# Interface mutations in a minibinder against a DUF4843 protein

The target is a DUF4843 domain-containing protein from Flavobacteriaceae.

Target sequence: MKDTKYALKFFIGVCTMGMLSLIGCNKDSIEDFQKAYVHIMQNESNIVNVNSNRRDIATYYIYYSTPATSKDLLVNYRIEPGTGLKEGRDYKIITTENPLLFPAGVYQRPIQIRWLEHELDETLDNTIKIILENTNNDDVAVGLPGPAQNQSEFIIKKVNP

Starting binder: SEEEKLLRLYRQALKIFEKAMRIAKARGDKGYALGVLYDLEEQVPEPVAEFLERIRRRLFGKQ

All structures and effects described here are computational predictions, not measurements.

## 1. L40E

L40E puts a charge on a binder position that only grazes target I30. Put simply, the binder is predicted to stick about as tightly as before, and the mutation is not kept. The glutamate also grazes I30, suggesting that this position contributes little.

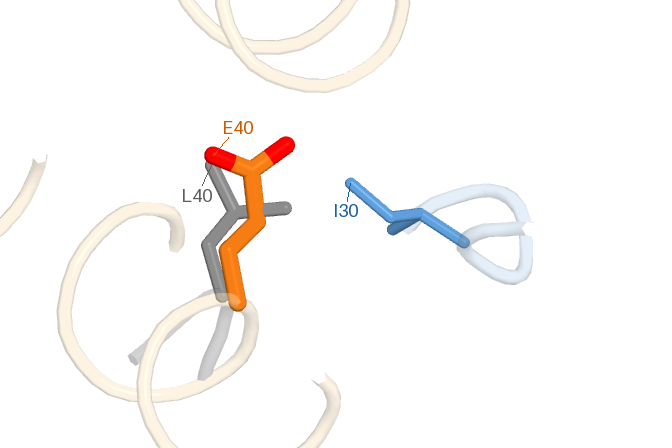
L40E beside target I30, with the old side chain gray, the new one orange and the target blue. These views use one predicted model apiece and draw its polar contacts as dashes; the text follows the consensus of the predictions, so the two can differ.

## 2. R8K+R27Q+Q63R

Binder R8, R27 and Q63 hydrogen-bond to the target backbone at D28, T66 and E44, respectively; R27 also contacts target Y107 and Q108. Next to the best design so far, this mutant is predicted to bind worse. The bonds to D28 and Q108 disappear, as do binder K30's salt bridge to target E44 and binder G31's bond to target Y37. These scattered losses probably add up.

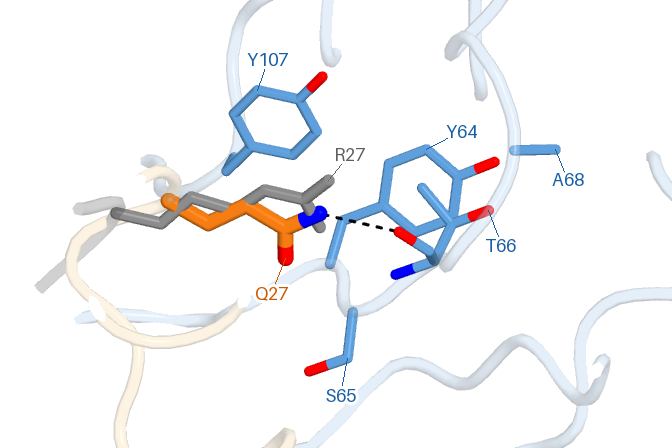
R27Q near target T66 and Y107.

## 3. D29Q

Binder loop residue D29 hydrogen-bonds to target H39 and S65 and rests against Y63. Upon D29Q, the complex is expected to form far less readily. No reliable binding arrangement emerges. The site probably needs a short carboxylate, whose reach and charge glutamine cannot match.

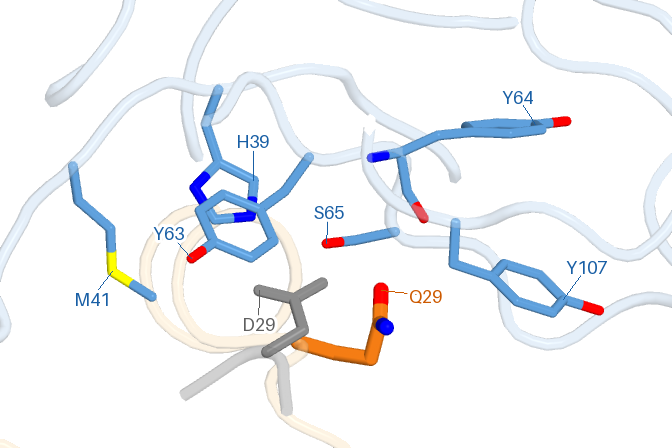
D29Q overlaid on the earlier pose, near target H39, Y63 and S65.

## 4. I16L+D29E+Q63M

Binder I16 touches target I30, D29 engages target H39, Y63 and S65, and Q63 contacts target E44. As for this combination, the binder ends up binding far worse in the prediction and cannot be placed with confidence. Charge alone may be insufficient at position 29, although the accompanying mutations could contribute.

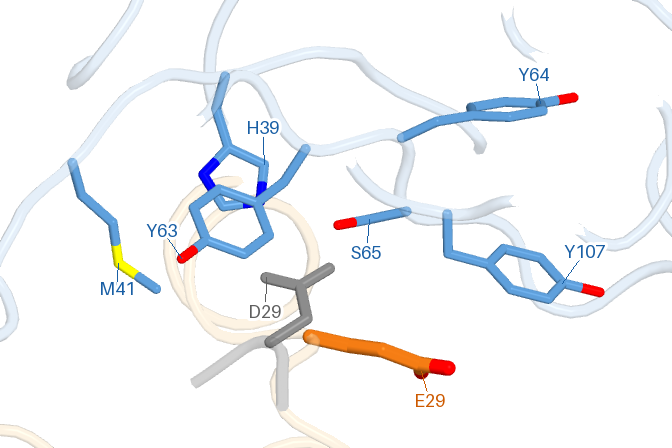
D29E overlaid on the earlier pose, near target H39, Y63 and S65.

## 5. D29M+G31I+E42Q

Binder D29 changes alongside two helix 2 residues: G31, whose backbone bonds to target Y37, and E42, which skims target G146 and P147. Put simply, these mutations greatly loosen predicted binding. The binder shifts, bringing M29 to target Y107, I31 to target H39, M41 and Y63, and Q42 to target P145. Isoleucine seems to crowd the site that the aspartate occupied.

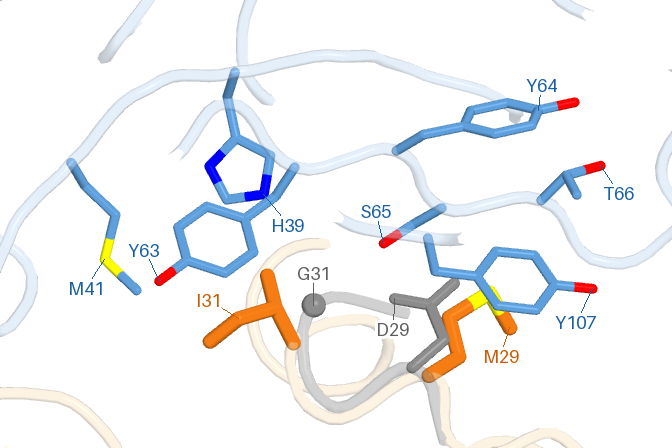
G31I+D29M near target H39, Y63 and Y107, with the old binder overlaid on the new pose.

## 6. L9A+E53V+R56L

Binder L9, in helix 1, lies against target S29 and I30; binder E53 and R56, in helix 3, lack stable target contacts. Next to the best design so far, the mutant binds worse in the model. A9 scarcely reaches I30, and binder Y38 loses its bond to target N150. Reduced hydrophobic contact is a plausible cause, though the helix 3 mutations could act indirectly.

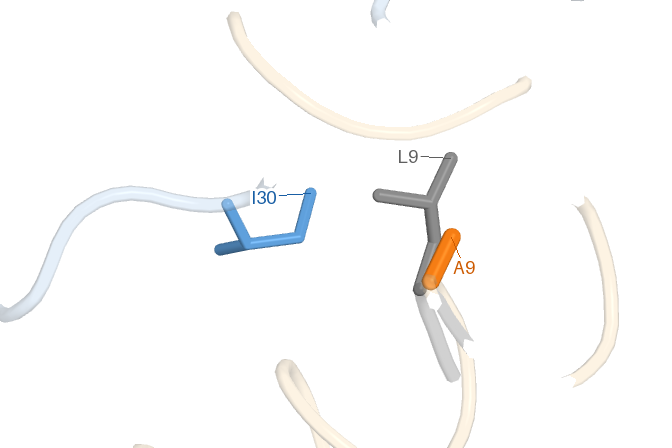
L9A beside target I30, with the old binder overlaid on the new pose.

## 7. V36A

Binder V36, in helix 2, sits against target F33. Upon V36A, the complex is predicted to form more readily, and the mutation is carried forward. Alanine retains the F33 contact, while binder Q43 settles against target I30 and E31. The smaller side chain may let this target loop approach more closely.

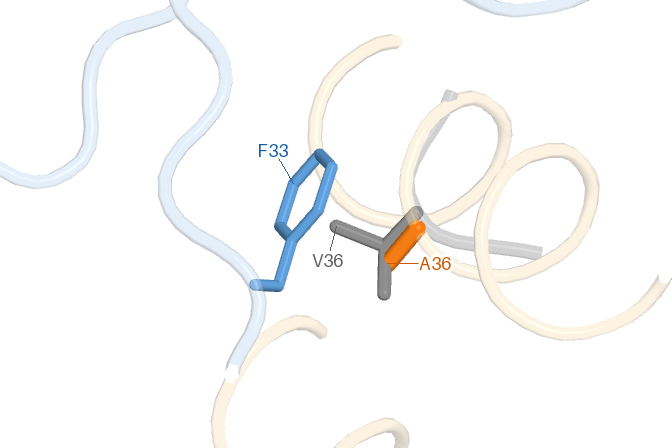
V36A against target F33.

## 8. I16T+G31A+E42D

Binder I16 contacts target I30, G31 bonds to target Y37, and E42 brushes target K35, G146 and P147. With these mutations, the binder ends up with far worse computed binding. It shifts, A31 meets target H39 in place of the Y37 bond, and T16 and D42 make only marginal contacts. Even a methyl group may be too much at position 31, though G31A is not tested alone.

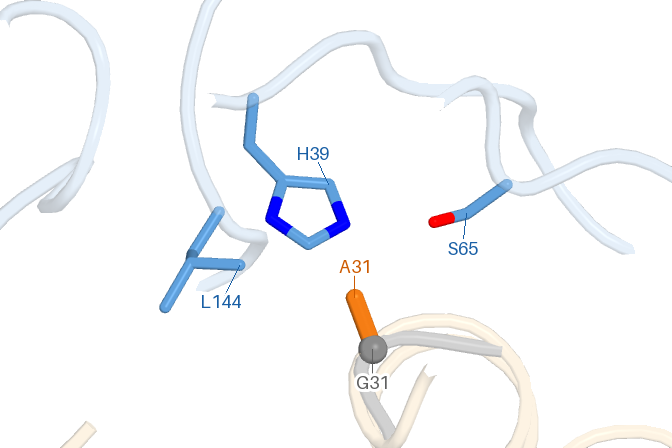
G31A near target H39, S65 and L144, with the old binder overlaid on the new pose.

## 9. L9F

L9F enlarges the binder side chain covering target S29 and I30. Put simply, the binder is expected to stick much as before, so leucine stays. The ring keeps both contacts and adds target D28, suggesting that leucine already supplies enough hydrophobic surface.

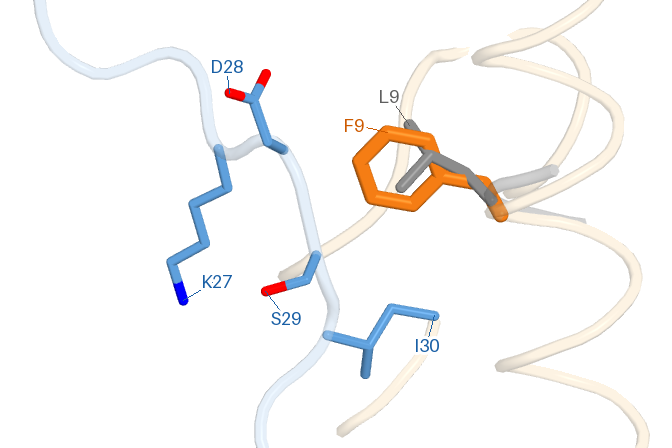
L9F alongside target D28, S29 and I30.

## 10. L34F

Binder L34, in helix 2, makes a hydrophobic contact with target L144. Next to the best design so far, L34F is predicted to bind far worse. The ring lies against target E44 instead, and the displaced binder loses contacts with target Q108 and P145. The space beside L144 apparently cannot accommodate a rigid aromatic group.

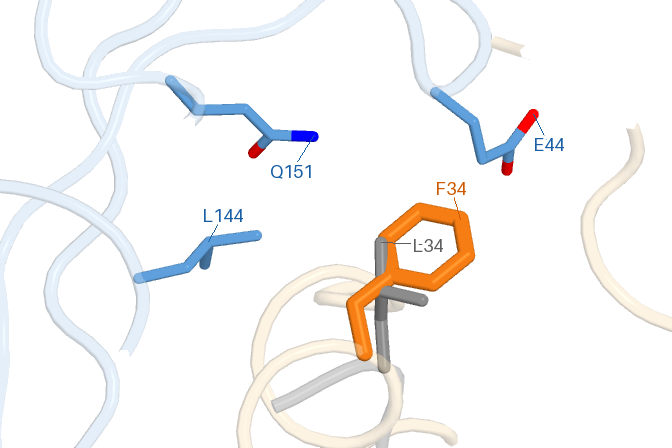
L34F among target E44, L144 and Q151.

## 11. D29F+G31W+P45F

Aromatic residues replace binder D29, bonded to target H39 and S65; G31, bonded to target Y37; and P45, which grazes target C25. Upon these mutations, the modelled complex forms far less readily. Its geometry is uncertain, but crowding at positions 29 and 31 is a plausible cause.

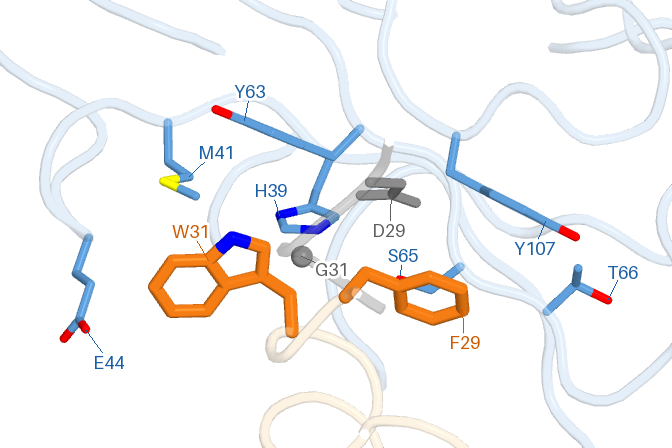
G31W+D29F near target H39, Y63 and S65.

## 12. Q43R

At the end of helix 2, binder Q43 rests against target I30 and E31 and bonds to the E31 backbone. As for Q43R, the binder ends up with better predicted binding, and the mutation joins V36A. Arginine keeps the bond but loses the packing, while binder D39 gains contact with target P145. These contacts do not clearly explain the gain; attraction to the acidic target loop may contribute.

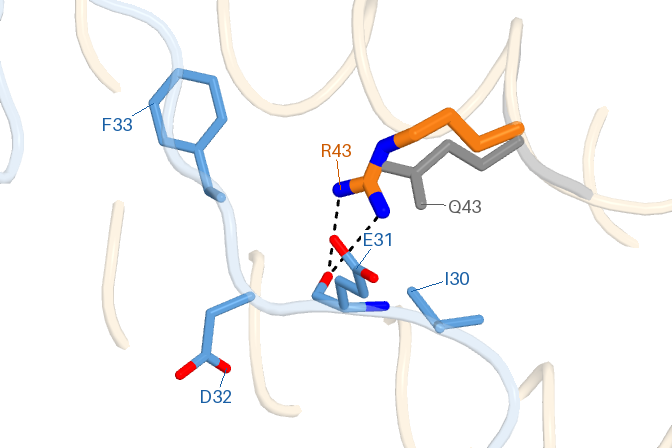
Q43R near target E31 and D32, with the old binder overlaid on the new pose.

## 13. G35M

Binder G35, in helix 2, lightly contacts target F33, Y37 and P145. Put simply, G35M makes the modelled binder stick far less tightly. Methionine reaches target F33, Y37 and L144, but binder L34 loses L144 and binder Y38 loses its bond to target N150. The added bulk probably wedges its neighbors away from their partners.

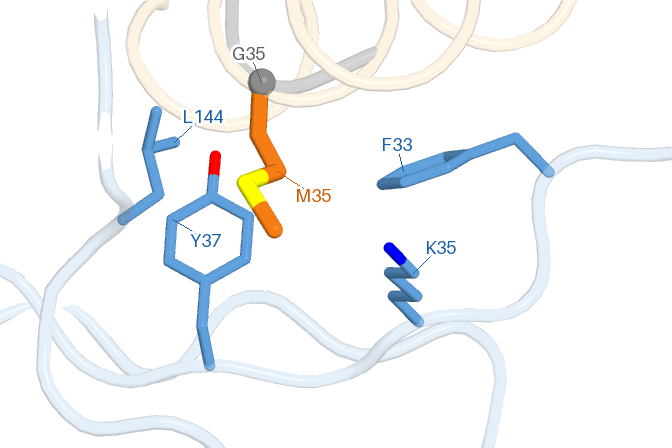
G35M among target F33, Y37 and L144, with the old binder overlaid on the new pose.

## 14. R27P+D29E+G35R

Binder R27 contacts target T66, Y107 and Q108, D29 engages target H39, Y63 and S65, and G35 skims target F33, Y37 and P145. Next to the best design so far, this mutant has far weaker predicted binding. No dependable pose is found. Proline could distort the end of helix 1, while the other mutations lengthen side chains at apparently cramped positions.

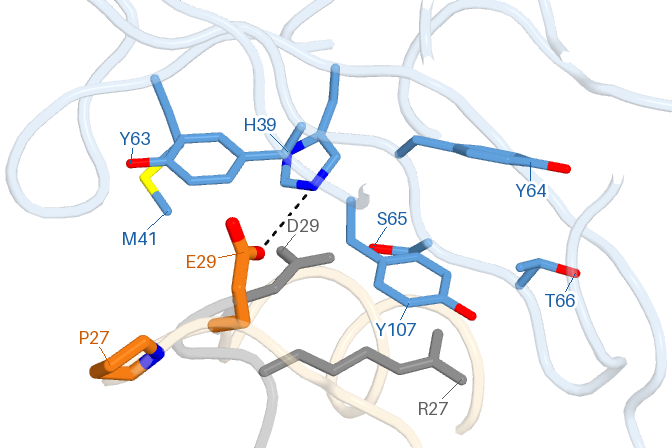
D29E+R27P near target H39, T66 and Y107.

## 15. K5R

Binder K5, early in helix 1, has no persistent target contact at this stage. Upon K5R, the complex is expected to form about as readily, and lysine is retained. Arginine only brushes target D28, consistent with a charge-preserving swap at the interface edge.

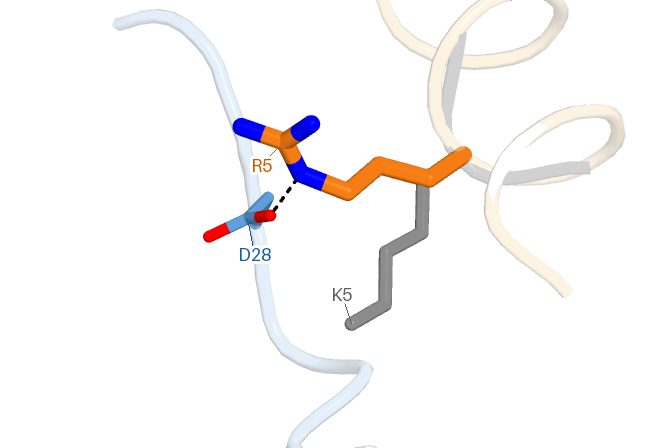
K5R beside target D28, with the old binder overlaid on the new pose.

## 16. Y10R+K30S+Y32R

Binder Y10 lacks a stable target contact, K30 forms a salt bridge with target E44, and Y32 lies against target F33, S65, T66 and P67, with a backbone bond to Y37. As for this trio, the binder ends up binding better in the prediction, and all three mutations are kept.

R10 remains unengaged, and S30 hydrogen-bonds to E44. R32 preserves most of the packing and bonds to target S65 and the backbones of F33 and K35. Binder D29 loses its S65 bond, while binder K19 gains a salt bridge to target D32. Arginine's multiple hydrogen-bond donors may suit this site, but no single mutation can be credited.

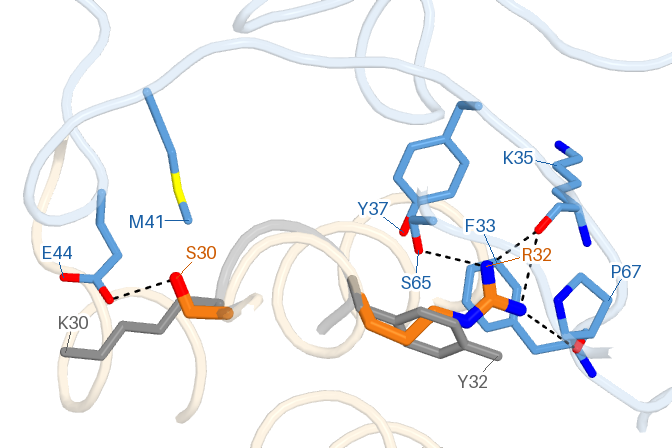
Y32R+K30S near target F33, K35, E44 and S65.

## 17. Q12S+G31I+Y38M

Binder Q12 bonds to the target I30 backbone, G31 to target Y37, and Y38 to target N150 while covering L144 and P145. Put simply, this mutant is predicted to stick far less tightly. Its placement is unreliable. Bulk at position 31 is again suspect, although serine's shorter reach and the missing tyrosine hydroxyl could also matter.

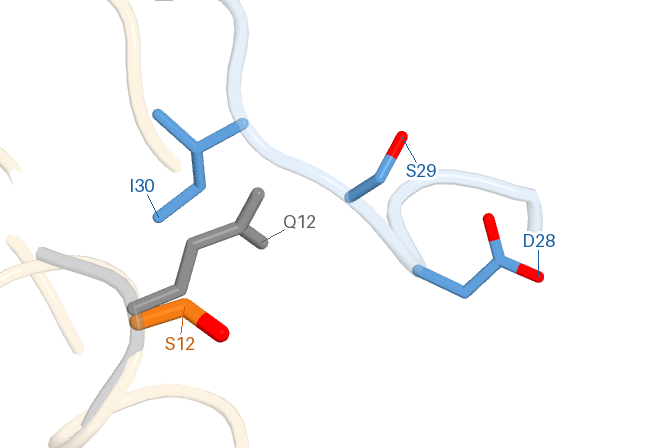
Q12S overlaid on the earlier pose, near target D28, S29 and I30.

## 18. K5E+K19R+R43E

Binder K5 now touches target D28, K19 pairs with target D32, and R43 bonds to the target backbone at E31 and D32. Next to the best design so far, the mutant is expected to bind far worse. All three positions disengage, and helix 1 exchanges contacts at target S29 and I30 for target K5 and I12. The two charge reversals probably repel the acidic loop.

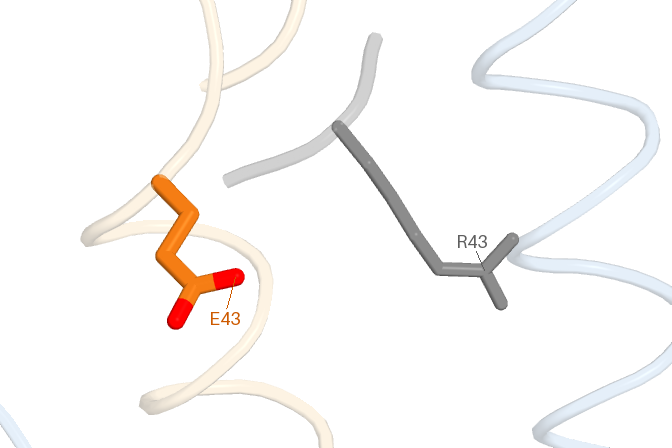
R43E, with the old binder overlaid on the new pose and no target residue close enough to draw.

## 19. L9F+R27P+D29T

Binder L9 covers target D28 to I30, R27 contacts target T66, Y107 and Q108, and D29 engages target H39 and Y63. Upon these mutations, the predicted complex forms far less readily. In a shifted pose, F9 retains only I30, P27 retains only Y107, and T29 merely grazes target S65. Because L9F alone is neutral in an earlier design, the lost hydrogen bonds at positions 27 and 29 are the likelier cause.

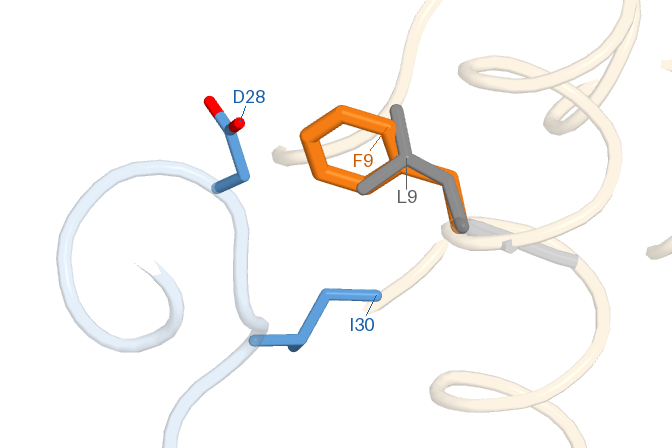
L9F near target D28 and I30, with the old binder overlaid on the new pose.

## What the predictions favor

The best design overall carries Y10R+K30S+Y32R+V36A+Q43R. Its interface is modelled with confidence, and it is predicted to bind far better than the starting binder.

Final binder: SEEEKLLRLRRQALKIFEKAMRIAKARGDSGRALGALYDLEERVPEPVAEFLERIRRRLFGKQ

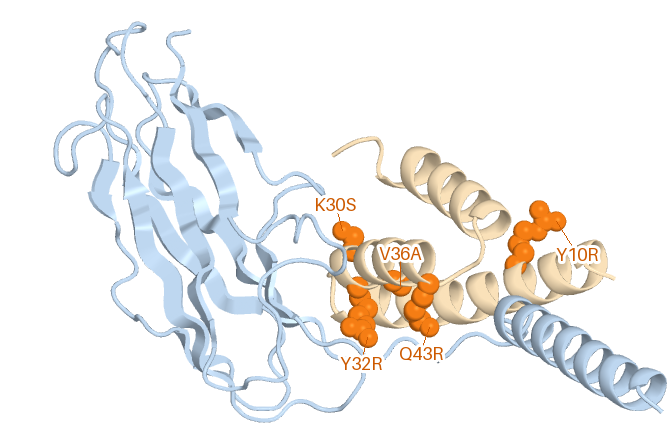
The final complex, with the target pale blue, the binder pale orange and the mutated side chains as orange spheres.

The predictions favor a close fit along binder helix 2 and the preceding loop: aspartate at 29 facing target H39 and Y63, glycine at 31 and 35, leucine at 34 against target L144, and alanine at 36 against target F33. Single mutations support the choices at 29, 34, 35 and 36; the case for 31 rests on combinations.

Around this core, they favor hydrogen-bonding side chains: binder R27 toward target T66, S30 toward target E44, R32 toward target F33, K35 and S65, and Y38 toward target N150, although none is tested alone. The acidic target loop from D28 to D32 appears best met by hydrophobic binder residues at 9 and 16, glutamine at 12, and positive charges at 5, 19 and especially 43.

The predictions argue against replacing binder D29, adding bulk at 31, 34 or 35, and, less conclusively, placing proline at 27 or negative charges opposite the acidic loop.